Reshaping an antibody against a Clostridium helix-turn-helix protein

The target is an HTH cro/C1-type domain-containing protein from Clostridium, and the sequence used here may be just one domain of it.

Target: MKNNLKKLIAENNANIEEVAKETGIGRTTIYQIMNTKCVPNVEYAFRLSKYFNVLIEELFFSDEEK

The binder is an antibody Fv, which starts as: VH: QVQLVESGGGVVKPGGSLRVSCVVSGFPVDDDVMHWVRQAPGKGLEWVSSINPDGIKTNYAESVKGRFTISRDNAKNSLYLQMNSLRAEDTAVYYCARQARRSPGGPIEDPWGQGTLVTVSS VL: QAVVTQPPSVSGAPGQRVIISCTGSGSLGNEEVVVHWYQQLPGTAPKLLIYGNNRRPSGVPDRFSGSKSGTSASLAITGLQAEDEADYYCQSYEKVHVWVFGGGTKLTVL

Predicted starting complex, target first:
Amino acid sequence: MKNNLKKLIAENNANIEEVAKETGIGRTTIYQIMNTKCVPNVEYAFRLSKYFNVLIEELFFSDEEK
Amino acid sequence: QVQLVESGGGVVKPGGSLRVSCVVSGFPVDDDVMHWVRQAPGKGLEWVSSINPDGIKTNYAESVKGRFTISRDNAKNSLYLQMNSLRAEDTAVYYCARQARRSPGGPIEDPWGQGTLVTVSS
Amino acid sequence: QAVVTQPPSVSGAPGQRVIISCTGSGSLGNEEVVVHWYQQLPGTAPKLLIYGNNRRPSGVPDRFSGSKSGTSASLAITGLQAEDEADYYCQSYEKVHVWVFGGGTKLTVL
């Protein structure tokens, strides 16, 4: 499962501390998702997609769809 | 087809107040970040304010902070800007803008509306 | 306070190539921050021209192209045509959901 979280953070000049605060997701978990070390549950995936105002499939996708 | 219609512009004296509105048709915006962008006559585009889908998280340009209030009514598919303590430099065409939900970066989605003119004049 | 700078005007003859630059302090100093471009024809609302540094929406001719190298973004227009005479704005991010526009560049076709 690939994701665009690291790219979205960079492209939007996002502050990771602010992302964690606004989404309620721990900073360590955010870094693990950015580095493809874990796949978030659907609730975390939804919160991240809402924070960046993108569709969930634009943020999380399979290798064959990118 | 998506259409954005801004309204409520007019002439107002310095220190006065005005509320502009934007109604979106053809697409529900209740999941989108919405923005106000303004353009003074003969000048460039200036970002004014944004509001998250839930209506709670808002952002303002420093030039309007404390004077302008963005709000939304998702049931009416509408966006509002309450402008208080107006100044001559607030004279502009005001556009509402929908932030794209697609990567990369979320630009302003087409179409734009026609805008609504606010003139602050003695 | 992020500031984004564009040249106030550029000009070219029909068929020529022009480049419009977009440079800034703060957000554009980050190599990874994305830039979008908008075209505003005289008397009209703006429209999206280039997004994500270099992507063209459907309906935008391929003679319009965007690039970003380090801290500077560029819009290139080749095969310049009279209808390209417009104002061009770059846009980027101060932070999430806080935008900044360049001052705009008036393109004159000679």

The site combines helical residues, including Ala10 to Asn12, Glu18, Glu22, Lys50 to Phe52 and Glu58, with loop residues Asn13, Ala14 and Asn53 to Leu55. Antibody residues carry a VH or VL prefix and are numbered sequentially along each chain; unprefixed residues are the target's.

Every structure and binding outcome here is computed from models of the complex, not measured. Each mutant is compared with the working design, the best so far. The starting antibody has no reliable modelled position on the target, so its contacts are unknown.

1. What happens with VH V33Y/K57Y/R101Q plus VL V33Y? These put tyrosines in CDR-H1, H2 and L1 and remove positive charges from H2 and H3. Result: The mutant ranks worse and is dropped. It has no dependable pose, and the loss cannot be assigned to any one mutation.

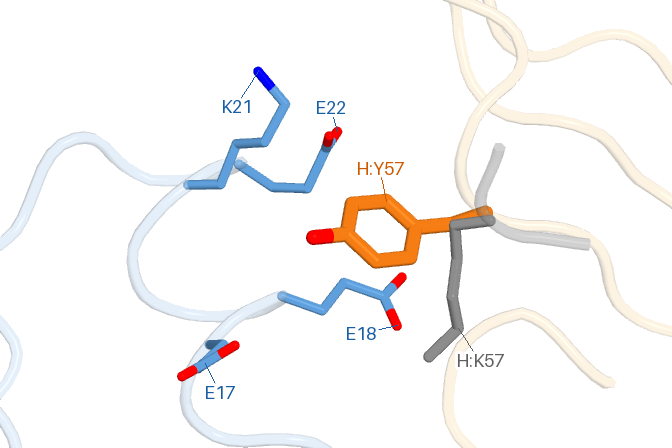
VH K57Y with target Glu17, Glu18, Lys21 and Glu22, the designs superimposed; in close-ups the old side chain is gray, the new one orange and the target blue. Dashes in these pictures mark polar contacts in a single prediction; the text goes by what most predictions agree on, which may be fewer bonds.

2. How does VH V33S fare? A branched, nonpolar side chain in CDR-H1 becomes small and polar. Result: Serine is predicted to be damaging, so valine stays. The placement remains uncertain, leaving no contacts to explain why.

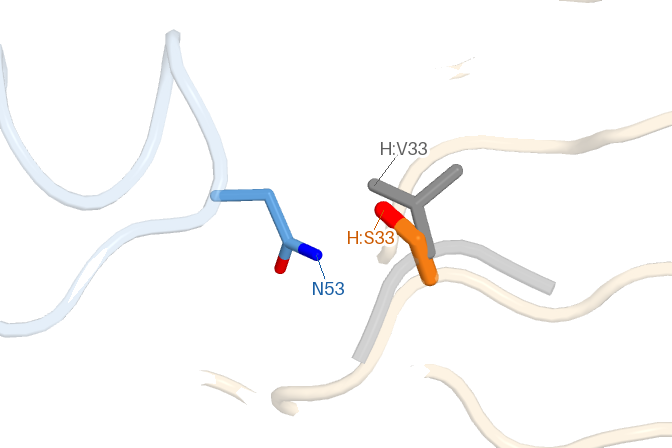
VH V33S beside target Asn53.

3. What does VH R101K do? Lysine keeps this CDR-H3 position positive but replaces the guanidinium group with an amine. Result: It is predicted to be tolerated, ranking about level with the working design, which is retained. The pose is still unresolved.

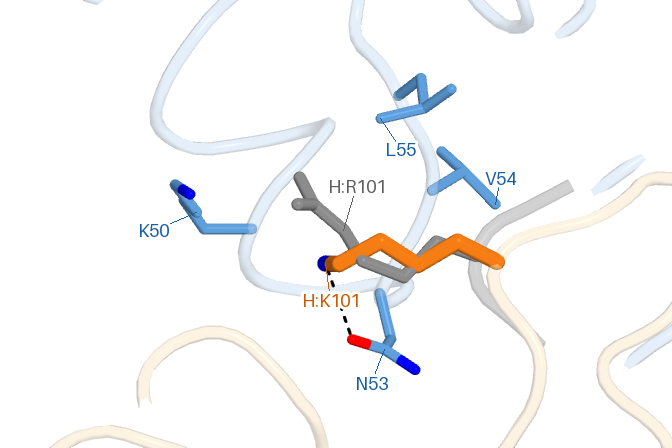
VH R101K with target Lys50, Asn53, Val54 and Leu55.

4. What about VH D32H with VL V33T/H97I? CDR-H1 loses an acid, L1 gains a hydroxyl and L3 trades histidine for a purely nonpolar side chain. Result: The combination is expected to reduce affinity and is set aside. No trustworthy complex emerges to show the cause.

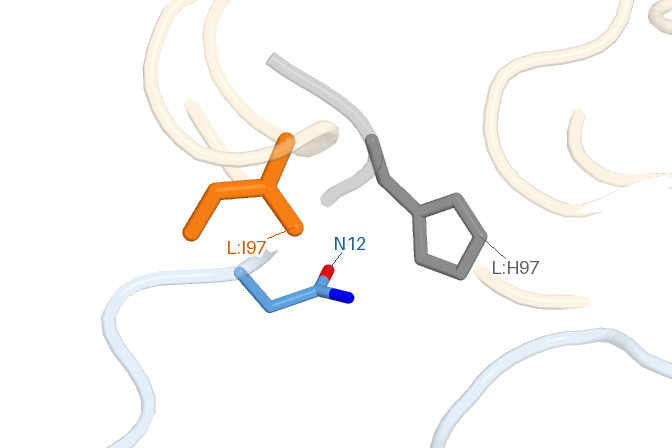
VL H97I and target Asn12, with the designs superimposed.

5. How does VH R101I compare? A long, charged side chain in CDR-H3 becomes branched and hydrophobic. Result: It ranks worse, and arginine remains. Since lysine is tolerated, charge or flexible reach may matter here, although there is no settled pose to confirm it.

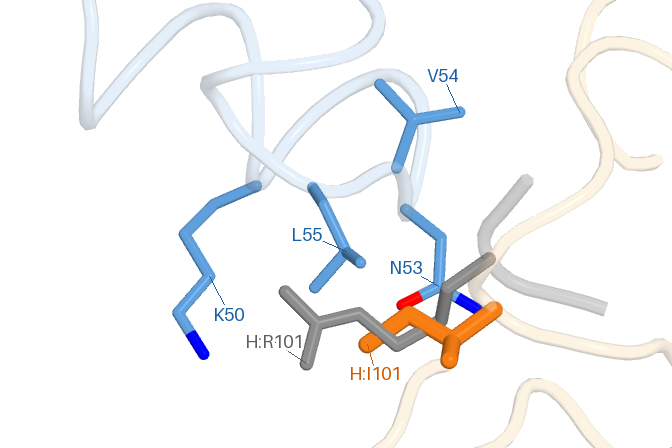
VH R101I with target Lys50, Asn53, Val54 and Leu55.

6. What does VH R102V change? It shortens and neutralizes the neighboring CDR-H3 arginine. Result: Valine is predicted to be tolerated, with no clear gain, and is not adopted. It makes no consistent contact with the target. In the starting antibody, this charge appears to matter little.

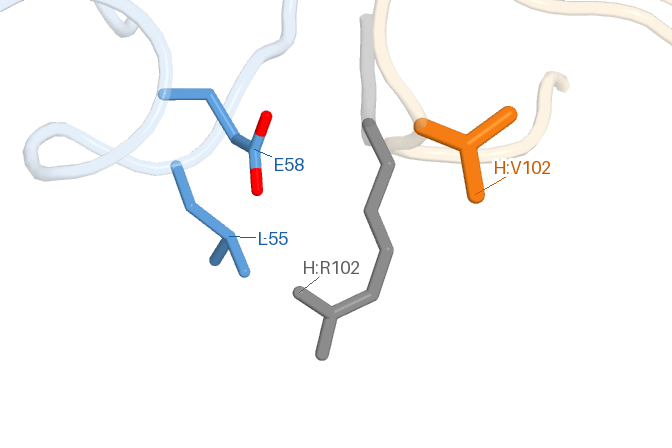
VH R102V with target Leu55 and Glu58.

7. What follows from VH D32E/S103G with VL N30L? The CDR-H1 acid lengthens, H3 gains a flexible glycine and an L1 amide becomes hydrophobic. Result: The set is predicted to be damaging and is discarded. The antibody still lacks a clear position, so the reason is open.

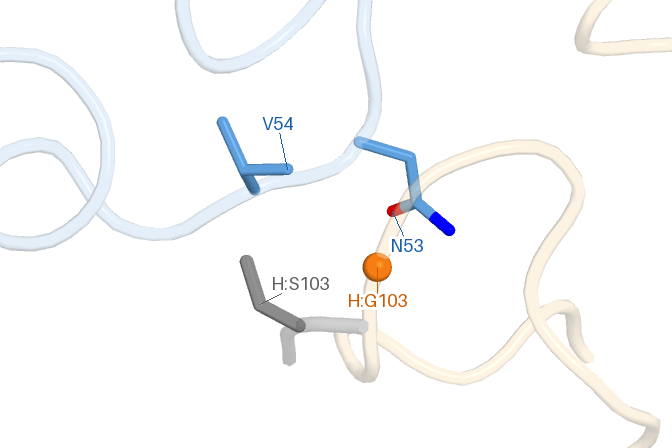
VH S103G with target Asn53 and Val54, the designs superimposed.

8. How does VH V33A do? Alanine trims the CDR-H1 valine while staying nonpolar. Result: Affinity is expected to fall, so valine stays. Both alanine and serine lose ground, suggesting that valine's bulk or branching is useful, though neither mutant docks convincingly.

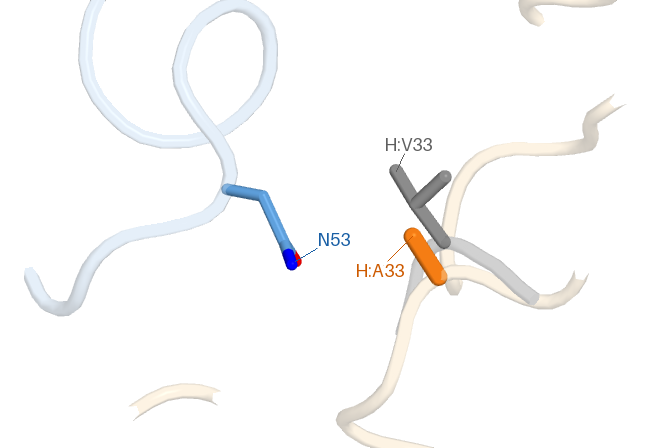
VH V33A beside target Asn53.

9. What do VH R101N/S103H and VL E94T do together? They remove a positive charge from CDR-H3, add a ring nearby and neutralize an L3 acid. Result: The mutant ranks worse and is left behind, its pose undetermined. Losing the charge at VH 101 may contribute, but the other mutations could too.

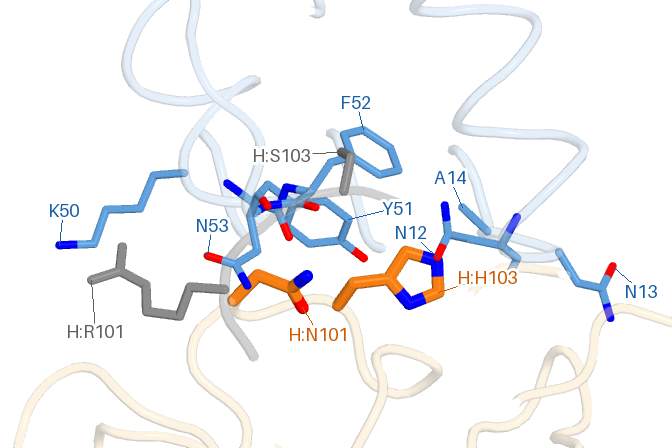
VH R101N/S103H with target Asn12 to Ala14 and Lys50 to Asn53, the designs superimposed.

10. What if VH R101K is paired with VL N30Y/V34T? The CDR-H3 lysine returns, alongside an aromatic ring and a threonine in L1. Result: This is predicted to be damaging and is not kept. VH R101K alone is tolerated, so the VL pair is the likelier cause, though no reliable pose shows how.

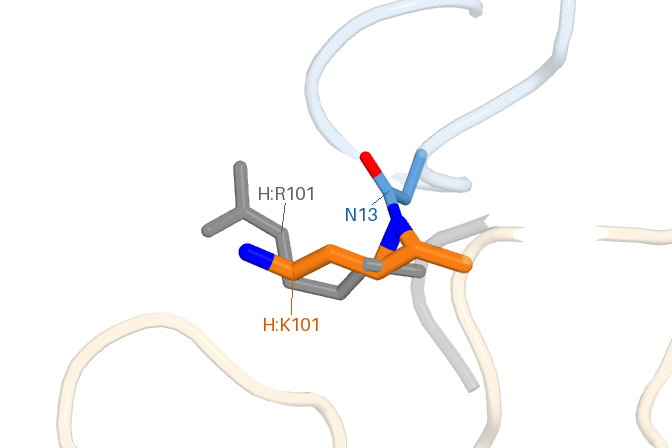
VH R101K and target Asn13, with the designs superimposed.

11. What is the effect of VL K95Y? A positive side chain in CDR-L3 becomes a neutral aromatic. Result: Tyrosine is expected to reduce affinity, and lysine stays. Charge could matter against a site with several glutamates, but the uncertain docking makes that a guess.

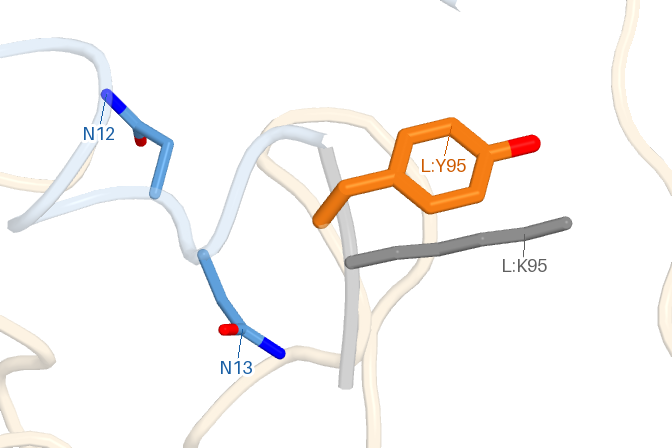
VL K95Y with target Asn12 and Asn13.

12. How do VH V33Y/A100Q/S103Y and VL V34H fare? Each enlarges a side chain, across CDR-H1, H3 and L1. Result: The mutant ranks worse, leaving the starting antibody as the working design. Crowding is possible, but there are no dependable contacts to check.

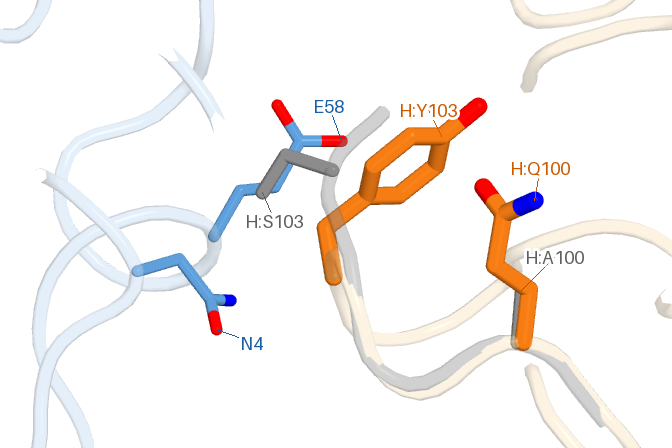
VH A100Q/S103Y with target Asn4 and Glu58, the designs superimposed.

13. What comes of VH N52L with VL Y93T/E94Q/V96P? CDR-H2 gains a leucine, while L3 loses an aromatic ring and a negative charge and gains a proline. Result: The mutant ranks far better and becomes the working design, now with a defined pose. VL Thr93 rests against Asn12, VL Gln94 makes a backbone hydrogen bond to Asn13, and VL Pro96 nestles against Asn12, Ala14 and Tyr51. VH Leu52 has no persistent target contact. A more compact, stiffer L3 plausibly fits this patch better, but the credit belongs to the set as a whole.

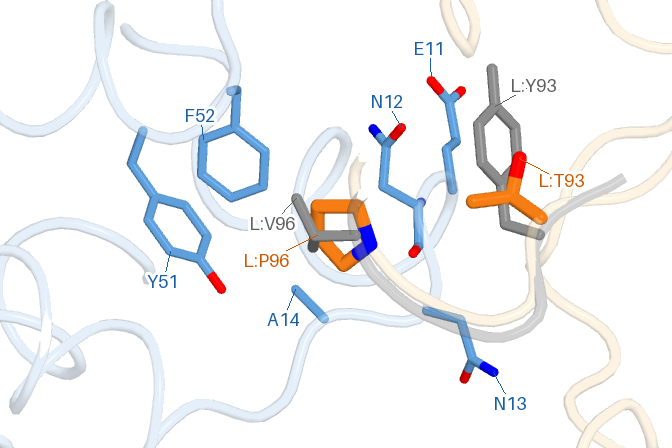
VL Y93T/V96P with target Glu11 to Ala14, Tyr51 and Phe52.

14. What does VL T93P do? The threonine in CDR-L3 lies against Asn12; proline removes its hydroxyl and restricts the backbone. Result: The mutation is predicted to be advantageous and is carried forward. VL Pro93 still packs against Asn12, and VL Asn30 in L1 gains a hydrogen bond to the backbone of Ala10. Because the local contact is unchanged, the benefit may come from steadying L3 and helping the adjacent loop settle.

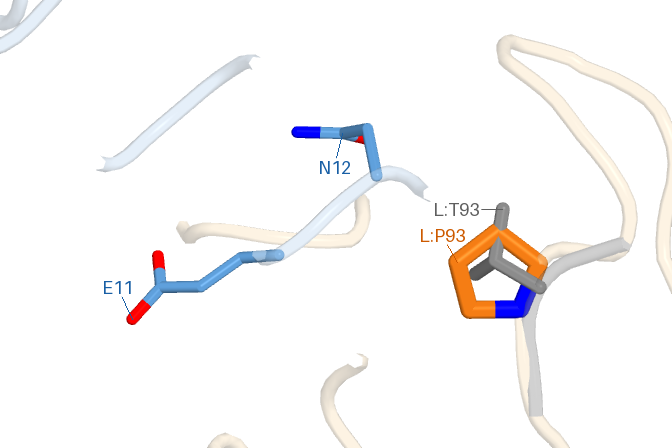
VL T93P with target Glu11 and Asn12.

15. What happens with VL S27Q/P93Y/H97W? VL Ser27 in CDR-L1 only grazes Asn13. In L3, VL Pro93 meets Asn12, while VL His97 hydrogen-bonds to the backbone of Tyr51 and leans on Phe52. Result: The mutant ranks far worse and is rejected. The model can no longer place the antibody with confidence. Larger aromatics may overcrowd L3, and tryptophan may be unable to reproduce histidine's hydrogen bond, but these effects are not tested separately.

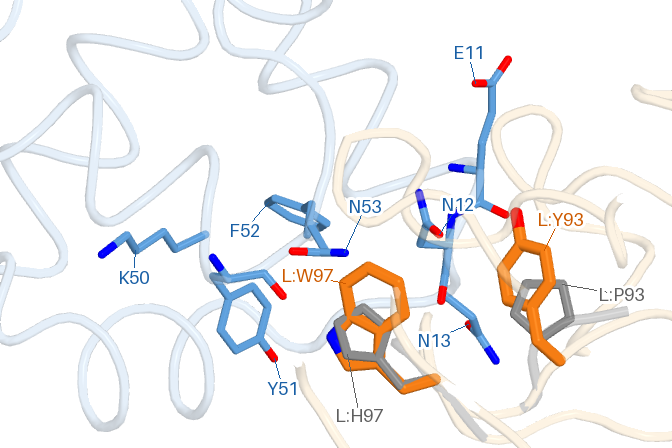
VL P93Y/H97W with target Glu11 to Asn13 and Lys50 to Asn53, the designs superimposed.

16. How does VH I56S with VL S27T/V34L compare? VH Ile56 in CDR-H2 has no lasting target contact. In L1, VL Ser27 brushes Asn13, and VL Val34 packs against Glu11 while sharing a backbone-to-backbone hydrogen bond with it. Result: The combination is expected to enhance affinity and becomes the working design. VH Ser56 hydrogen-bonds to Lys50, and VL Thr27 and VL Leu34 preserve their predecessors' contacts. Elsewhere, VH Asp54 gains a salt bridge with Lys50, and VH Pro104 settles against Asn12 and Phe52. In exchange, VH Asp31 loses its backbone hydrogen bond to Asn53, VH Arg101 leaves Leu55, and VL Val33 leaves Asn13. A small polar side chain probably suits Lys50 better than isoleucine, although no mutant isolates that change.

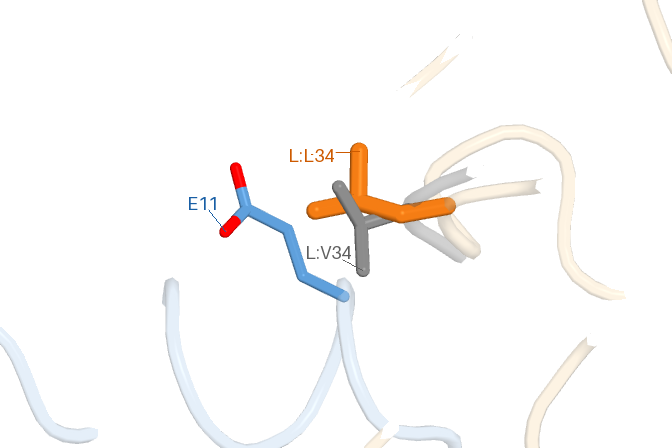
VL V34L beside target Glu11.

17. What about VH G105I with VL E32K/L34Y/P96A? VH Gly105 in CDR-H3 makes a backbone hydrogen bond to Asn12. In L1, VL Glu32 touches Ala10, and VL Leu34 holds Glu11 through packing and a backbone bond. VL Pro96 in L3 contacts Asn12, Ala14, Tyr51 and Phe52. Result: The set is predicted to be severely damaging and is dropped. The defined pose disappears. Added bulk near the backbone bonds, the charge reversal and the loss of the proline ring are all plausible causes.

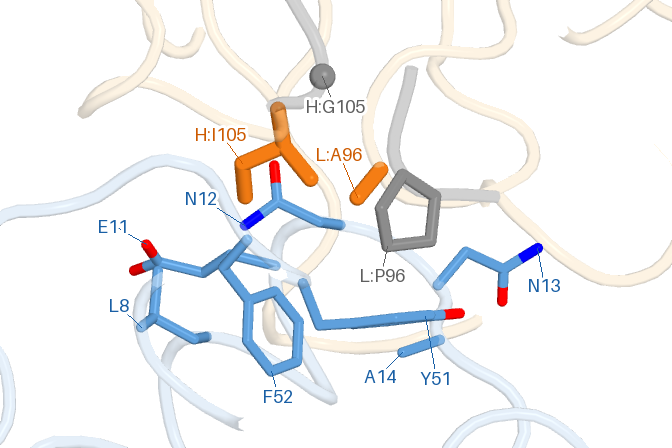
VH G105I and VL P96A with target Leu8, Glu11 to Ala14, Tyr51 and Phe52, the designs superimposed.

The best design overall is mutant 16, carrying VH N52L/I56S and VL S27T/V34L/Y93P/E94Q/V96P. It ranks far better than the starting antibody, and its interface is modelled with confidence.

Final design: VH: QVQLVESGGGVVKPGGSLRVSCVVSGFPVDDDVMHWVRQAPGKGLEWVSSILPDGSKTNYAESVKGRFTISRDNAKNSLYLQMNSLRAEDTAVYYCARQARRSPGGPIEDPWGQGTLVTVSS VL: QAVVTQPPSVSGAPGQRVIISCTGSGTLGNEEVLVHWYQQLPGTAPKLLIYGNNRRPSGVPDRFSGSKSGTSASLAITGLQAEDEADYYCQSPQKPHVWVFGGGTKLTVL

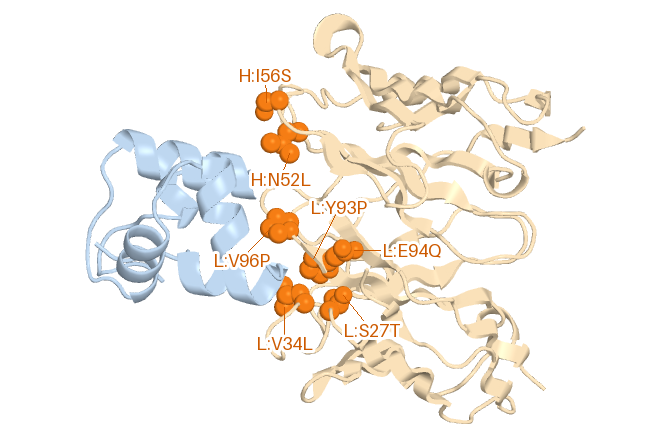
The whole final complex, with the target pale blue, the antibody pale orange and side chains that differ from the start as orange spheres.

What does this target want? The predictions favor a compact, rigid CDR-L3 against Asn12, Ala14, Tyr51 and Phe52: prolines at VL 93 and 96, with VL His97 bonding to the Tyr51 backbone. Around it, VL Gln94, VL Leu34 and VH Gly105 make backbone hydrogen bonds, VL Asn30 offers its amide to Ala10 and Asn13, and VH Pro104 adds packing.

The charged residues call for complementary partners. VH Asp54 and VH Ser56 meet Lys50, while VL Lys95, VH Lys57 and VH Arg102 form salt bridges with Glu18, Glu22 and Glu58, respectively. These are modelled contacts whose individual worth in the final design is untested; VH Arg102 is replaceable in the starting antibody.

Single mutations of that starting antibody argue against shrinking VH Val33, which ends up against Asn53, and against isoleucine at VH 101 or tyrosine at VL 95. The predictions also disfavor large aromatics at VL 34, 93 and 97, bulk at VH 105 and removal of VL Pro96, though that evidence comes only from combined mutations.